The starting design was a 72-residue minibinder that laid its second and third helices against a tetratricopeptide repeat protein from Bacteroidota, possibly a single domain of a larger chain.

Target sequence: MTKLNLNPGDDQVLNNYAYFLSLEKRDLEKAREMAEKVVKKHPKNATYLDTYAWVLFQMGSYEEAFKYMDEALKHENEPSGVMLEHYGDILFHLGKISEAVTWWKKAEGSAEASDKLTQKIKDGKYHE

Starting design: SPEEDRDFKRRAVAFVNRIIERVSKIDDDAEAQRVFDAGIVAFILKFPGNAKITNKVLVYAVREFRKERAAR

Folding the sequences together gives this model.
């Protein structure tokens, strides 16, 4: 497959690919552009906001990531363990360590939480 | 519905597991990465319908890929 040919109107596909790139930590400017487009179109969708925030996190834009993740949590009644852990990770990089641990603990027991979650809680530090 | 979500997730995970099985037969890391990426593109195109679930399955996929490569 020489080129991924995405339909600009297929917001779920754009979001999913941006999220994948953020997990792989590559093509982050492309991921940011795709995720931003989707969030602008769906400004109250918690899943899309989480993806955009996580792309921004991977780019080191922690204040901006916080803004969009905070908005995501306002629109999600039952945030996933992934989303809760993302919020903790962002808070940590903003120097809000006690808050980060509080949110990491909310993700405890979730099947989707990273295999580093217990370690993050135990020593109060981000681990990758 | 919850039943539809569980079925979607099961099929999504099964698709990813087949990708991981395919890359497990590849010794060259660069080739394994290319096959994994192509598989993920196919996955995203086939399973776009529930981004919340698909994002969870993508996390699973990346973790399983890294785990498979680390075991070599």
């Amino acid at each position: 497959m020489t080129k991924l040919n995405l339909n600009p109107g297929d917001d779920q596909v754009l979001n999913n690919y941006a999220y994948f790139l953020s997990l792989e930590k590559r093509d982050l400017e492309k991921a940011r552009e795709m995720a931003e487009k989707v969030v602008k179109k769906h400004p109250k969708n918690a899943t899309y906001l989480d993806t955009y925030a996580w792309v921004l996190f991977q780019m080191g834009s922690y204040e901006e990531a916080f803004k969009y993740m905070d908005e995501a949590l306002k629109h999600e009644n039952e945030p996933s363990g992934v989303m809760l852990e993302h919020y903790g990770d962002i808070l940590f990089h903003l120097g809000k360590i006690s808050e980060a641990v509080t949110w990491w603990k909310k993700a405890e027991g979730s099947a989707e939480a990273s295999d580093k979650l217990t370690q993050k809680i135990k020593d109060g530090k981000y681990h990758e | 519905s919850p039943e539809e979500d569980r079925d979607f997730k099961r099929r999504a995970v099964a698709f990813v597991n087949r990708i991981i099985e395919r890359v497990s037969k590849i010794d060259d890391d660069a080739e394994a990465q290319r096959v994994f990426d192509a598989g993920i593109v196919a996955f995203i195109l086939k399973f776009p319908g529930n981004a919340k679930i698909t994002n969870k399955v993508l996390v699973y996929a990346v973790r399983e890929f890294r785990k498979e490569r680390a075991a070599r």

All structures and outcomes here were computed, so each verdict describes a predicted interface that no experiment has tested.

From binder helix 2, Phe36 and Ile40 rested against target Phe20, while Ile44 met target Val13, Asn16 and Tyr17. From helix 3, Thr54, Asn55, Leu58, Val59 and Val62 ran along target Asn16, Tyr19, Phe20 and Leu23. Around this largely nonpolar center, polar binder side chains reached the target's Glu24, Arg26 and Glu112.

## Mutant 1: Val59→Ala

Binder Val59, in helix 3, lay against target Tyr19 and Leu23. Shortening it to alanine was computed to be neutral, and valine stayed. Alanine only grazed Leu23, which suggested that the packing supplied by valine's two methyl groups was dispensable.

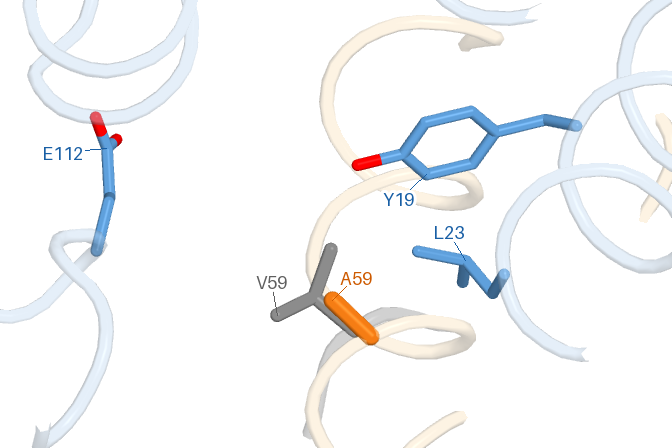
Val59→Ala, with the old side chain in gray, the new one in orange, and target Tyr19, Leu23 and Glu112 in blue. In every panel, a dashed line is a polar contact in that particular model; some don't hold up in repeat predictions, and the text doesn't count them.

## Mutant 2: Val41→Ala

In binder helix 2, alanine replaced Val41, which touched target Leu4 and Tyr17. The computed effect was negligible, leaving the starting design in place. Alanine made no lasting contact with the target, so this patch probably contributed little.

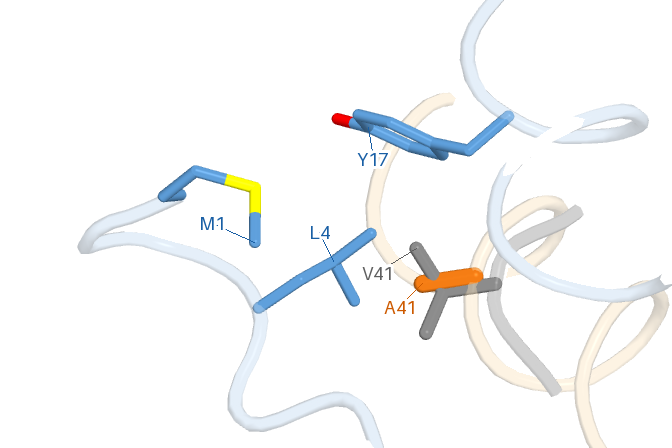
Val41→Ala beside target Met1, Leu4 and Tyr17.

## Mutant 3: Gln33→Arg

Gln33 of binder helix 2 formed a hydrogen bond with target Glu24. Its mutation to arginine was computed to be favorable, and the mutant became the best design so far. Arginine made a salt bridge to Glu24, and binder Asp37 no longer sat close to that acid in this model. Pairing opposite charges apparently outweighed the cost of approaching the positive target Arg26.

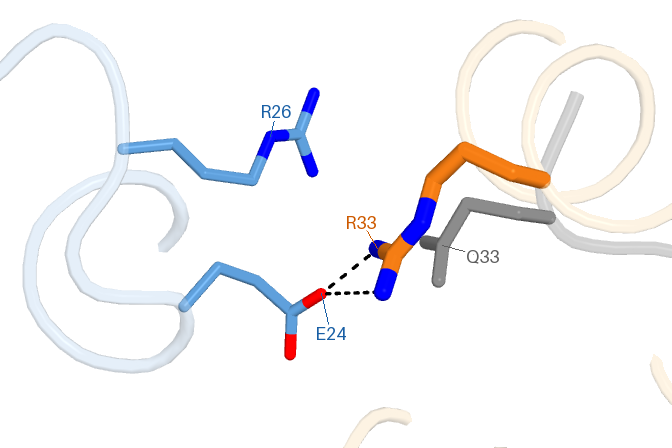
Gln33→Arg with target Glu24 and Arg26.

## Mutant 4: Ala38→Glu

Binder Ala38, also in helix 2, had no persistent target contact. Glutamate here was computed to be favorable and was carried forward with Arg33. It found no steady partner either, although binder Asn55 gained a hydrogen bond to target Thr51 elsewhere. No direct contact explained the improvement.

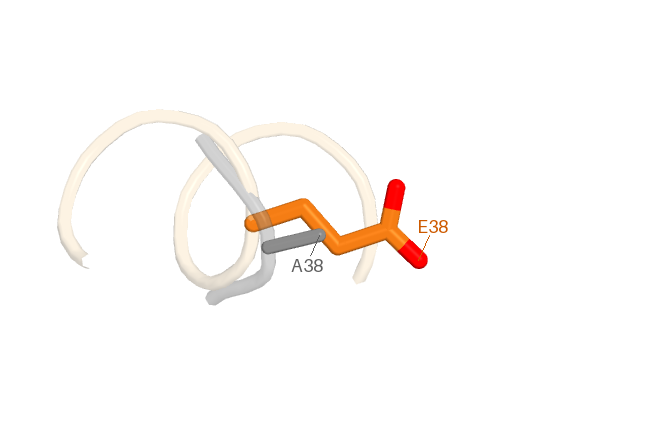
Ala38→Glu, with no target residue near enough to draw.

## Mutant 5: Val62→Thr

Val62 in binder helix 3 nestled among target Phe20, Leu23 and Glu24. Against the best design so far, threonine was computed to be neutral and was not adopted. It kept the same neighbors, probably because its branched shape closely resembles that of valine.

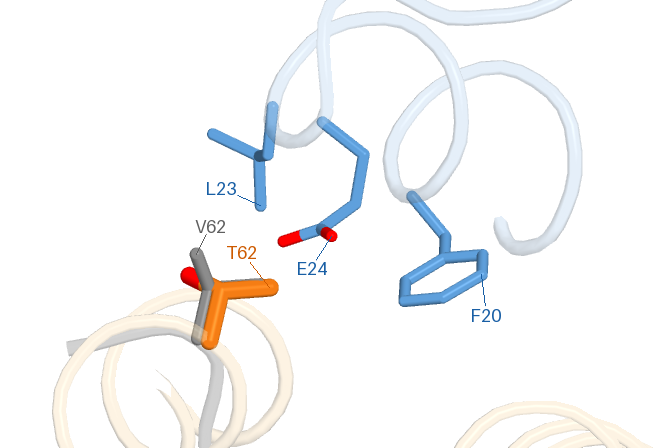
Val62→Thr among target Phe20, Leu23 and Glu24.

## Mutant 6: Arg66→Glu

Binder Arg66, late in helix 3, donated a hydrogen bond to the backbone of target Leu23 and paired with target Glu24. Reversing its charge was computed to be unfavorable, so arginine remained. Glutamate lost both interactions and put a negative charge beside Glu24, making repulsion a likely cause. Hydrogen bonds from binder Lys52 to the target Glu78 backbone and from binder Asn55 to target Thr51 also disappeared.

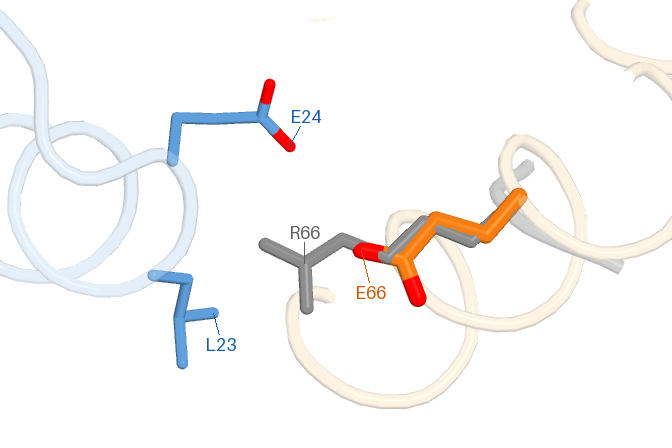
Arg66→Glu near target Leu23 and Glu24.

## Mutant 7: Phe47→Tyr

Phe47, in the binder loop after helix 2, brushed target Asn16. The mutation to tyrosine was computed to make little difference and was set aside. Tyrosine held no steady target contact, so its added hydroxyl presumably had nothing to offer the interface.

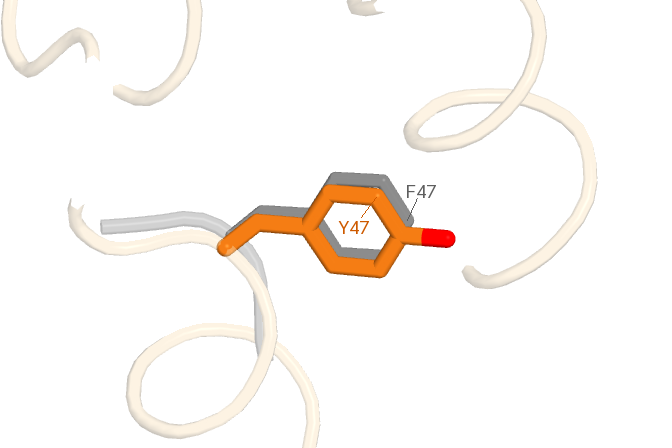
Phe47→Tyr, with no target residue within drawing distance.

## Mutant 8: Val41→Ile

In the best design so far, binder Val41 only skimmed target Tyr17. Enlarging it to isoleucine was computed to be neutral, and valine was retained. The extra carbon made fuller contact with Tyr17. With alanine also tolerated, the amount of packing at this helix 2 position seemed unimportant.

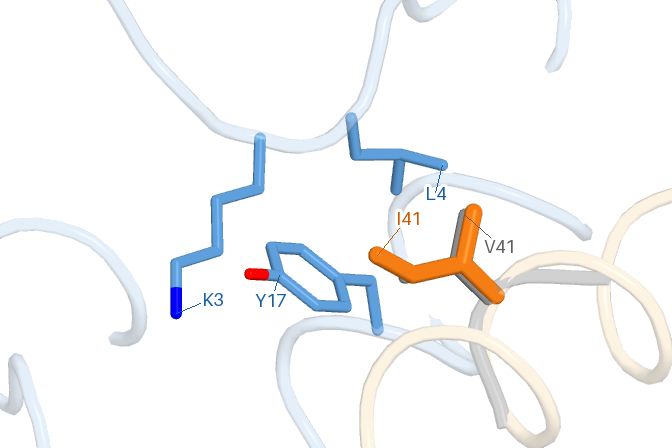
Val41→Ile beside target Lys3, Leu4 and Tyr17.

## Mutant 9: Leu58→Tyr

Binder Leu58 sat in helix 3 against target Asn16, Tyr19 and Phe20. Tyrosine was computed to be strongly unfavorable and was rejected. It hydrogen-bonded to Asn16 and still touched Tyr19, but lost Phe20. Binder Thr54 left Asn16, and binder Lys52 and Asn55 lost their hydrogen bonds to target Glu78 and Thr51. The ring was probably too bulky for this central site, shifting the helix at a cost that a new salt bridge between binder Arg63 and target Asp115 could not repay.

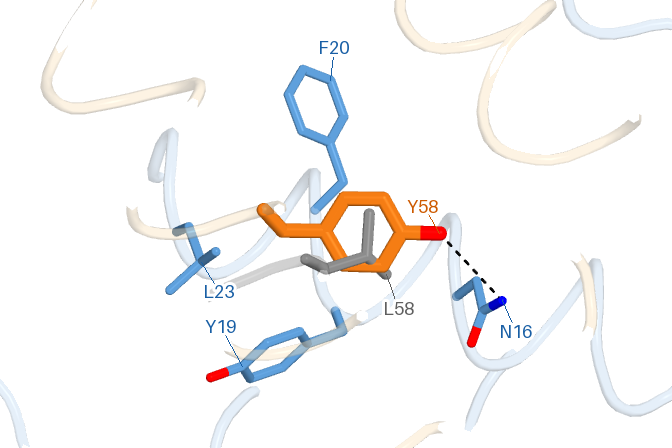
Leu58→Tyr among target Asn16, Tyr19, Phe20 and Leu23.

## Mutant 10: Asp37→Gln

Asp37 of binder helix 2 formed a salt bridge with target Arg26 and again lay near the like-charged target Glu24. The computed effect of glutamine was unfavorable, and aspartate stayed. Glutamine settled against target Phe20, while binder Val62 and Arg66 both lost contact with Glu24. The longer side chain may have disturbed this corner of the interface.

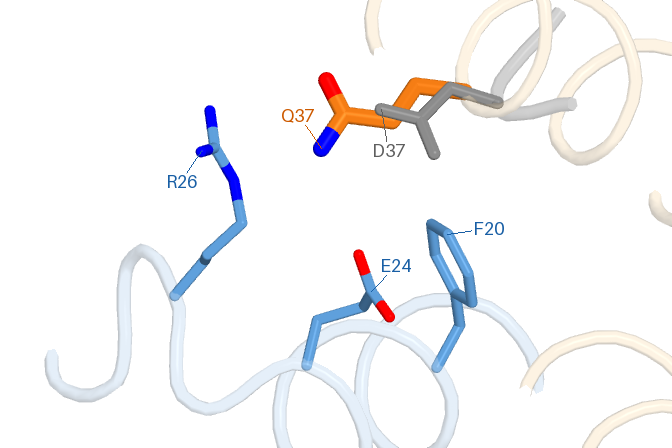
Asp37→Gln with target Phe20, Glu24 and Arg26.

## Mutant 11: Ile40→Asp

Binder Ile40, in helix 2, pressed against target Phe20. Replacing it with aspartate was computed to be highly unfavorable, and the mutant was discarded. Aspartate still touched Phe20, as binder Ile44 now did, but binder Lys52 lost its bond to target Glu78. The likely penalty was stripping water from a carboxylate beside a nonpolar ring that could not compensate.

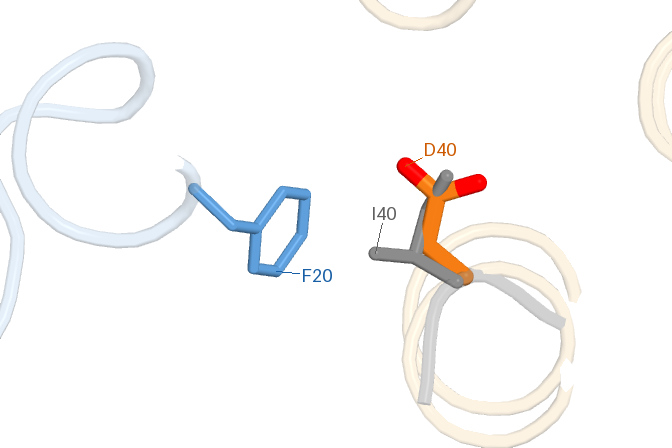
Ile40→Asp against target Phe20.

## Mutant 12: Arg63→Pro

Arg63 in binder helix 3 hydrogen-bonded to the backbone of target Ala113. Proline was computed to be unfavorable and was not kept. It had no stable target contact, and the links from binder Lys52 to target Glu78 and binder Arg66 to target Glu24 broke. Lacking a backbone amide hydrogen, proline probably distorted the helix as well.

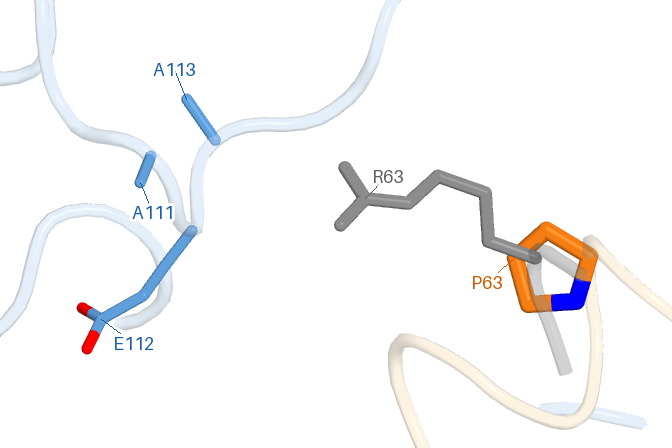
Arg63→Pro near target Ala111, Glu112 and Ala113.

## Mutant 13: Leu45→Arg

Near the end of binder helix 2, Leu45 leaned on target Val13. The arginine mutant was computed to be unfavorable, so leucine remained. Arginine still reached Val13, but binder Lys52 and Asn55 lost their bonds to target Glu78 and Thr51. A charged side chain may have suited this nonpolar partner poorly and altered how the binder sat.

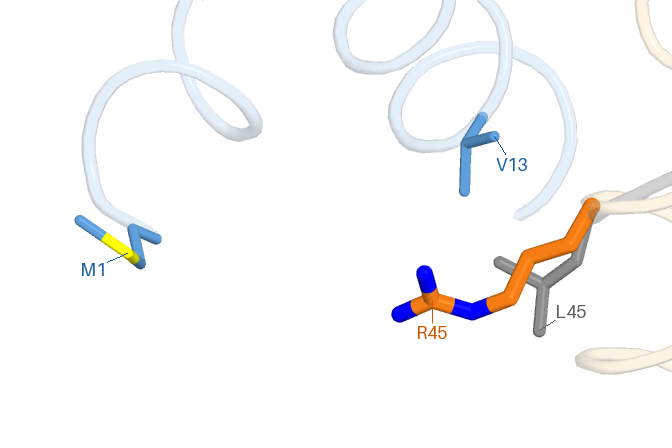
Leu45→Arg beside target Met1 and Val13.

## Mutant 14: Lys56→Leu

Binder Lys56, in helix 3, lay along target Glu112 and formed a salt bridge with it. Leucine was computed to be favorable, joining Arg33 and Glu38 in the best design so far. It fitted against target Ser80, Val82 and Glu112, while binder Asn55 and the backbone of binder Ala51 gained hydrogen bonds to target Asn16. Broader packing was plausibly worth more than the ion pair, since charged groups must give up favorable interactions with water to meet.

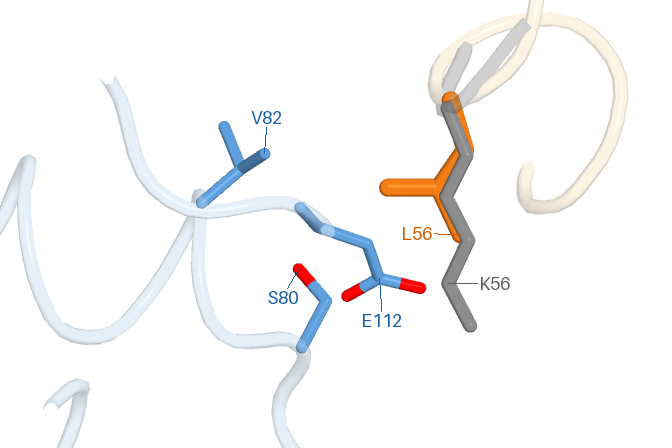
Lys56→Leu with target Ser80, Val82 and Glu112.

## Mutant 15: Thr54→Ser

Thr54 of binder helix 3 rested on target Asn16. Removing its methyl group to give serine was computed to be neutral, and threonine stayed. Contact with Asn16 became faint, while binder Asn55 gained a hydrogen bond to target Asn15. These small changes may have offset each other.

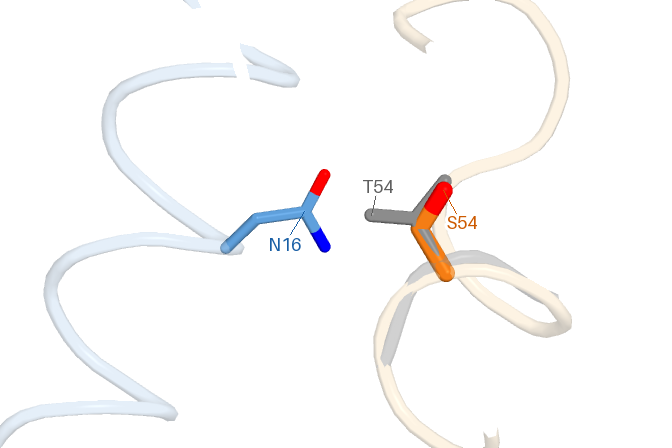
Thr54→Ser next to target Asn16.

## Mutant 16: Pro48→Ser

In the binder loop, Pro48 lightly touched target Gln12 and Val13. Serine brought no appreciable computed change and was not carried forward. It grazed the same residues and target Asn16, suggesting a peripheral position that did not need proline's rigidity.

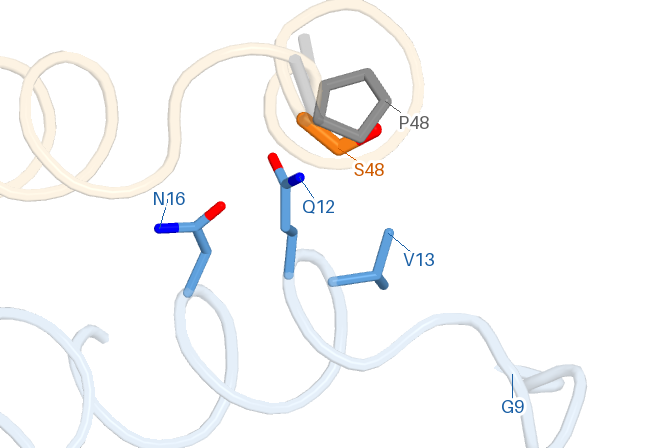
Pro48→Ser near target Gly9, Gln12, Val13 and Asn16.

## Mutant 17: Arg66→Asn

Binder Arg66 still engaged the target's Leu23 backbone and Glu24 side chain. Mutation to asparagine was computed to be neutral, leaving the best design so far unchanged. Asparagine kept neither interaction, implying that both were worth less than they appeared.

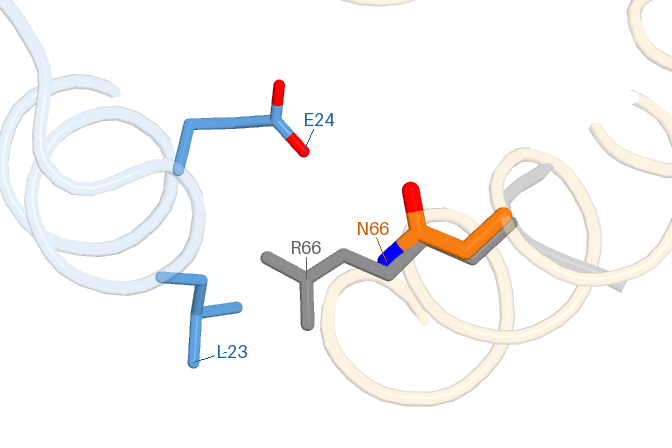
Arg66→Asn with target Leu23 and Glu24.

## Mutant 18: Arg66→Ala

The same binder arginine, with its links to target Leu23 and Glu24, was next cut back to alanine. This too was computed to be neutral and was not adopted. Alanine had no lasting target contact. Because both uncharged replacements were tolerated, the earlier glutamate penalty most likely came from introducing a negative charge.

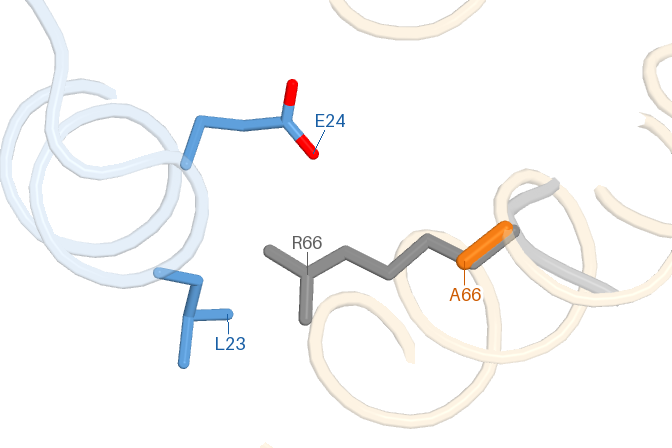
Arg66→Ala beside target Leu23 and Glu24.

## Mutant 19: Asp37→Asn

Binder Asp37, paired with target Arg26 and close to target Glu24, was changed to its amide. The computed outcome was neutral, and aspartate was retained. Asparagine only brushed target Phe20 and Arg26, so losing an attraction and a repulsion together may have balanced out. Since glutamine had also removed the charge, its extra length seemed the better explanation for that mutant's penalty.

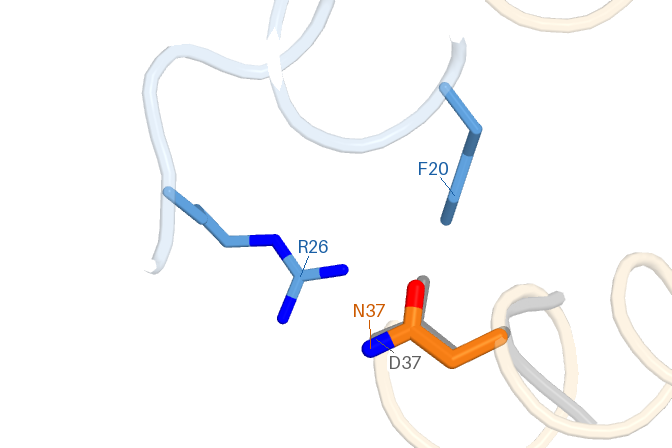
Asp37→Asn near target Phe20 and Arg26.

## The resulting design

The best design overall carried Gln33→Arg + Ala38→Glu + Lys56→Leu. It was computed to be far more favorable than the starting design, and its interface was predicted with confidence.

Final design: SPEEDRDFKRRAVAFVNRIIERVSKIDDDAEARRVFDEGIVAFILKFPGNAKITNLVLVYAVREFRKERAAR

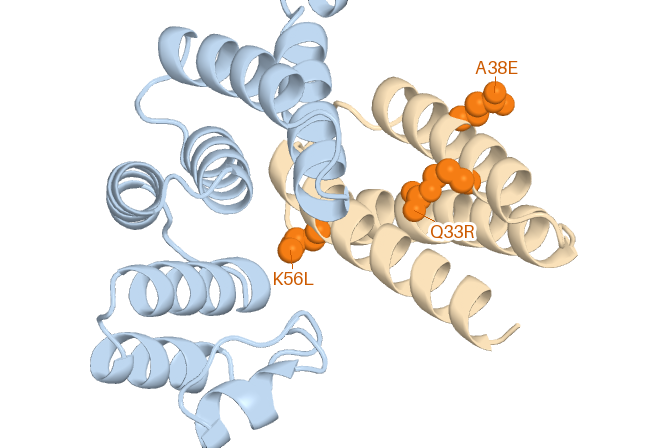
The final complex, with the target in pale blue, the binder in pale orange, and the side chains changed from the start as orange spheres.

The predictions favored a binder that covered the target helix from Val13 to Leu23 with well-fitted nonpolar side chains. The clearest preferences were for binder Ile40 against target Phe20, binder Leu58 against target Asn16 and Phe20, and binder Leu45 against target Val13. Binder Phe36 and Ile44 extended this surface, and binder Lys52 and Asn55 added polar links whose loss often accompanied unfavorable mutations, but none of these four was itself mutated.

Around that center, the predictions preferred leucine at binder position 56, reaching target Ser80 and Val82, and arginine at position 33, facing target Glu24. They also favored glutamate at binder position 38, for no evident structural reason, and a short side chain, aspartate or asparagine, at 37. Binder positions 41, 47, 48, 54, 59 and 62 tolerated the modest changes tried. The changes to avoid in the binder, by these predictions, were an acid at 40 or 66, arginine at 45, a bulky ring at 58, the longer glutamine at 37, and proline within helix 3 at 63.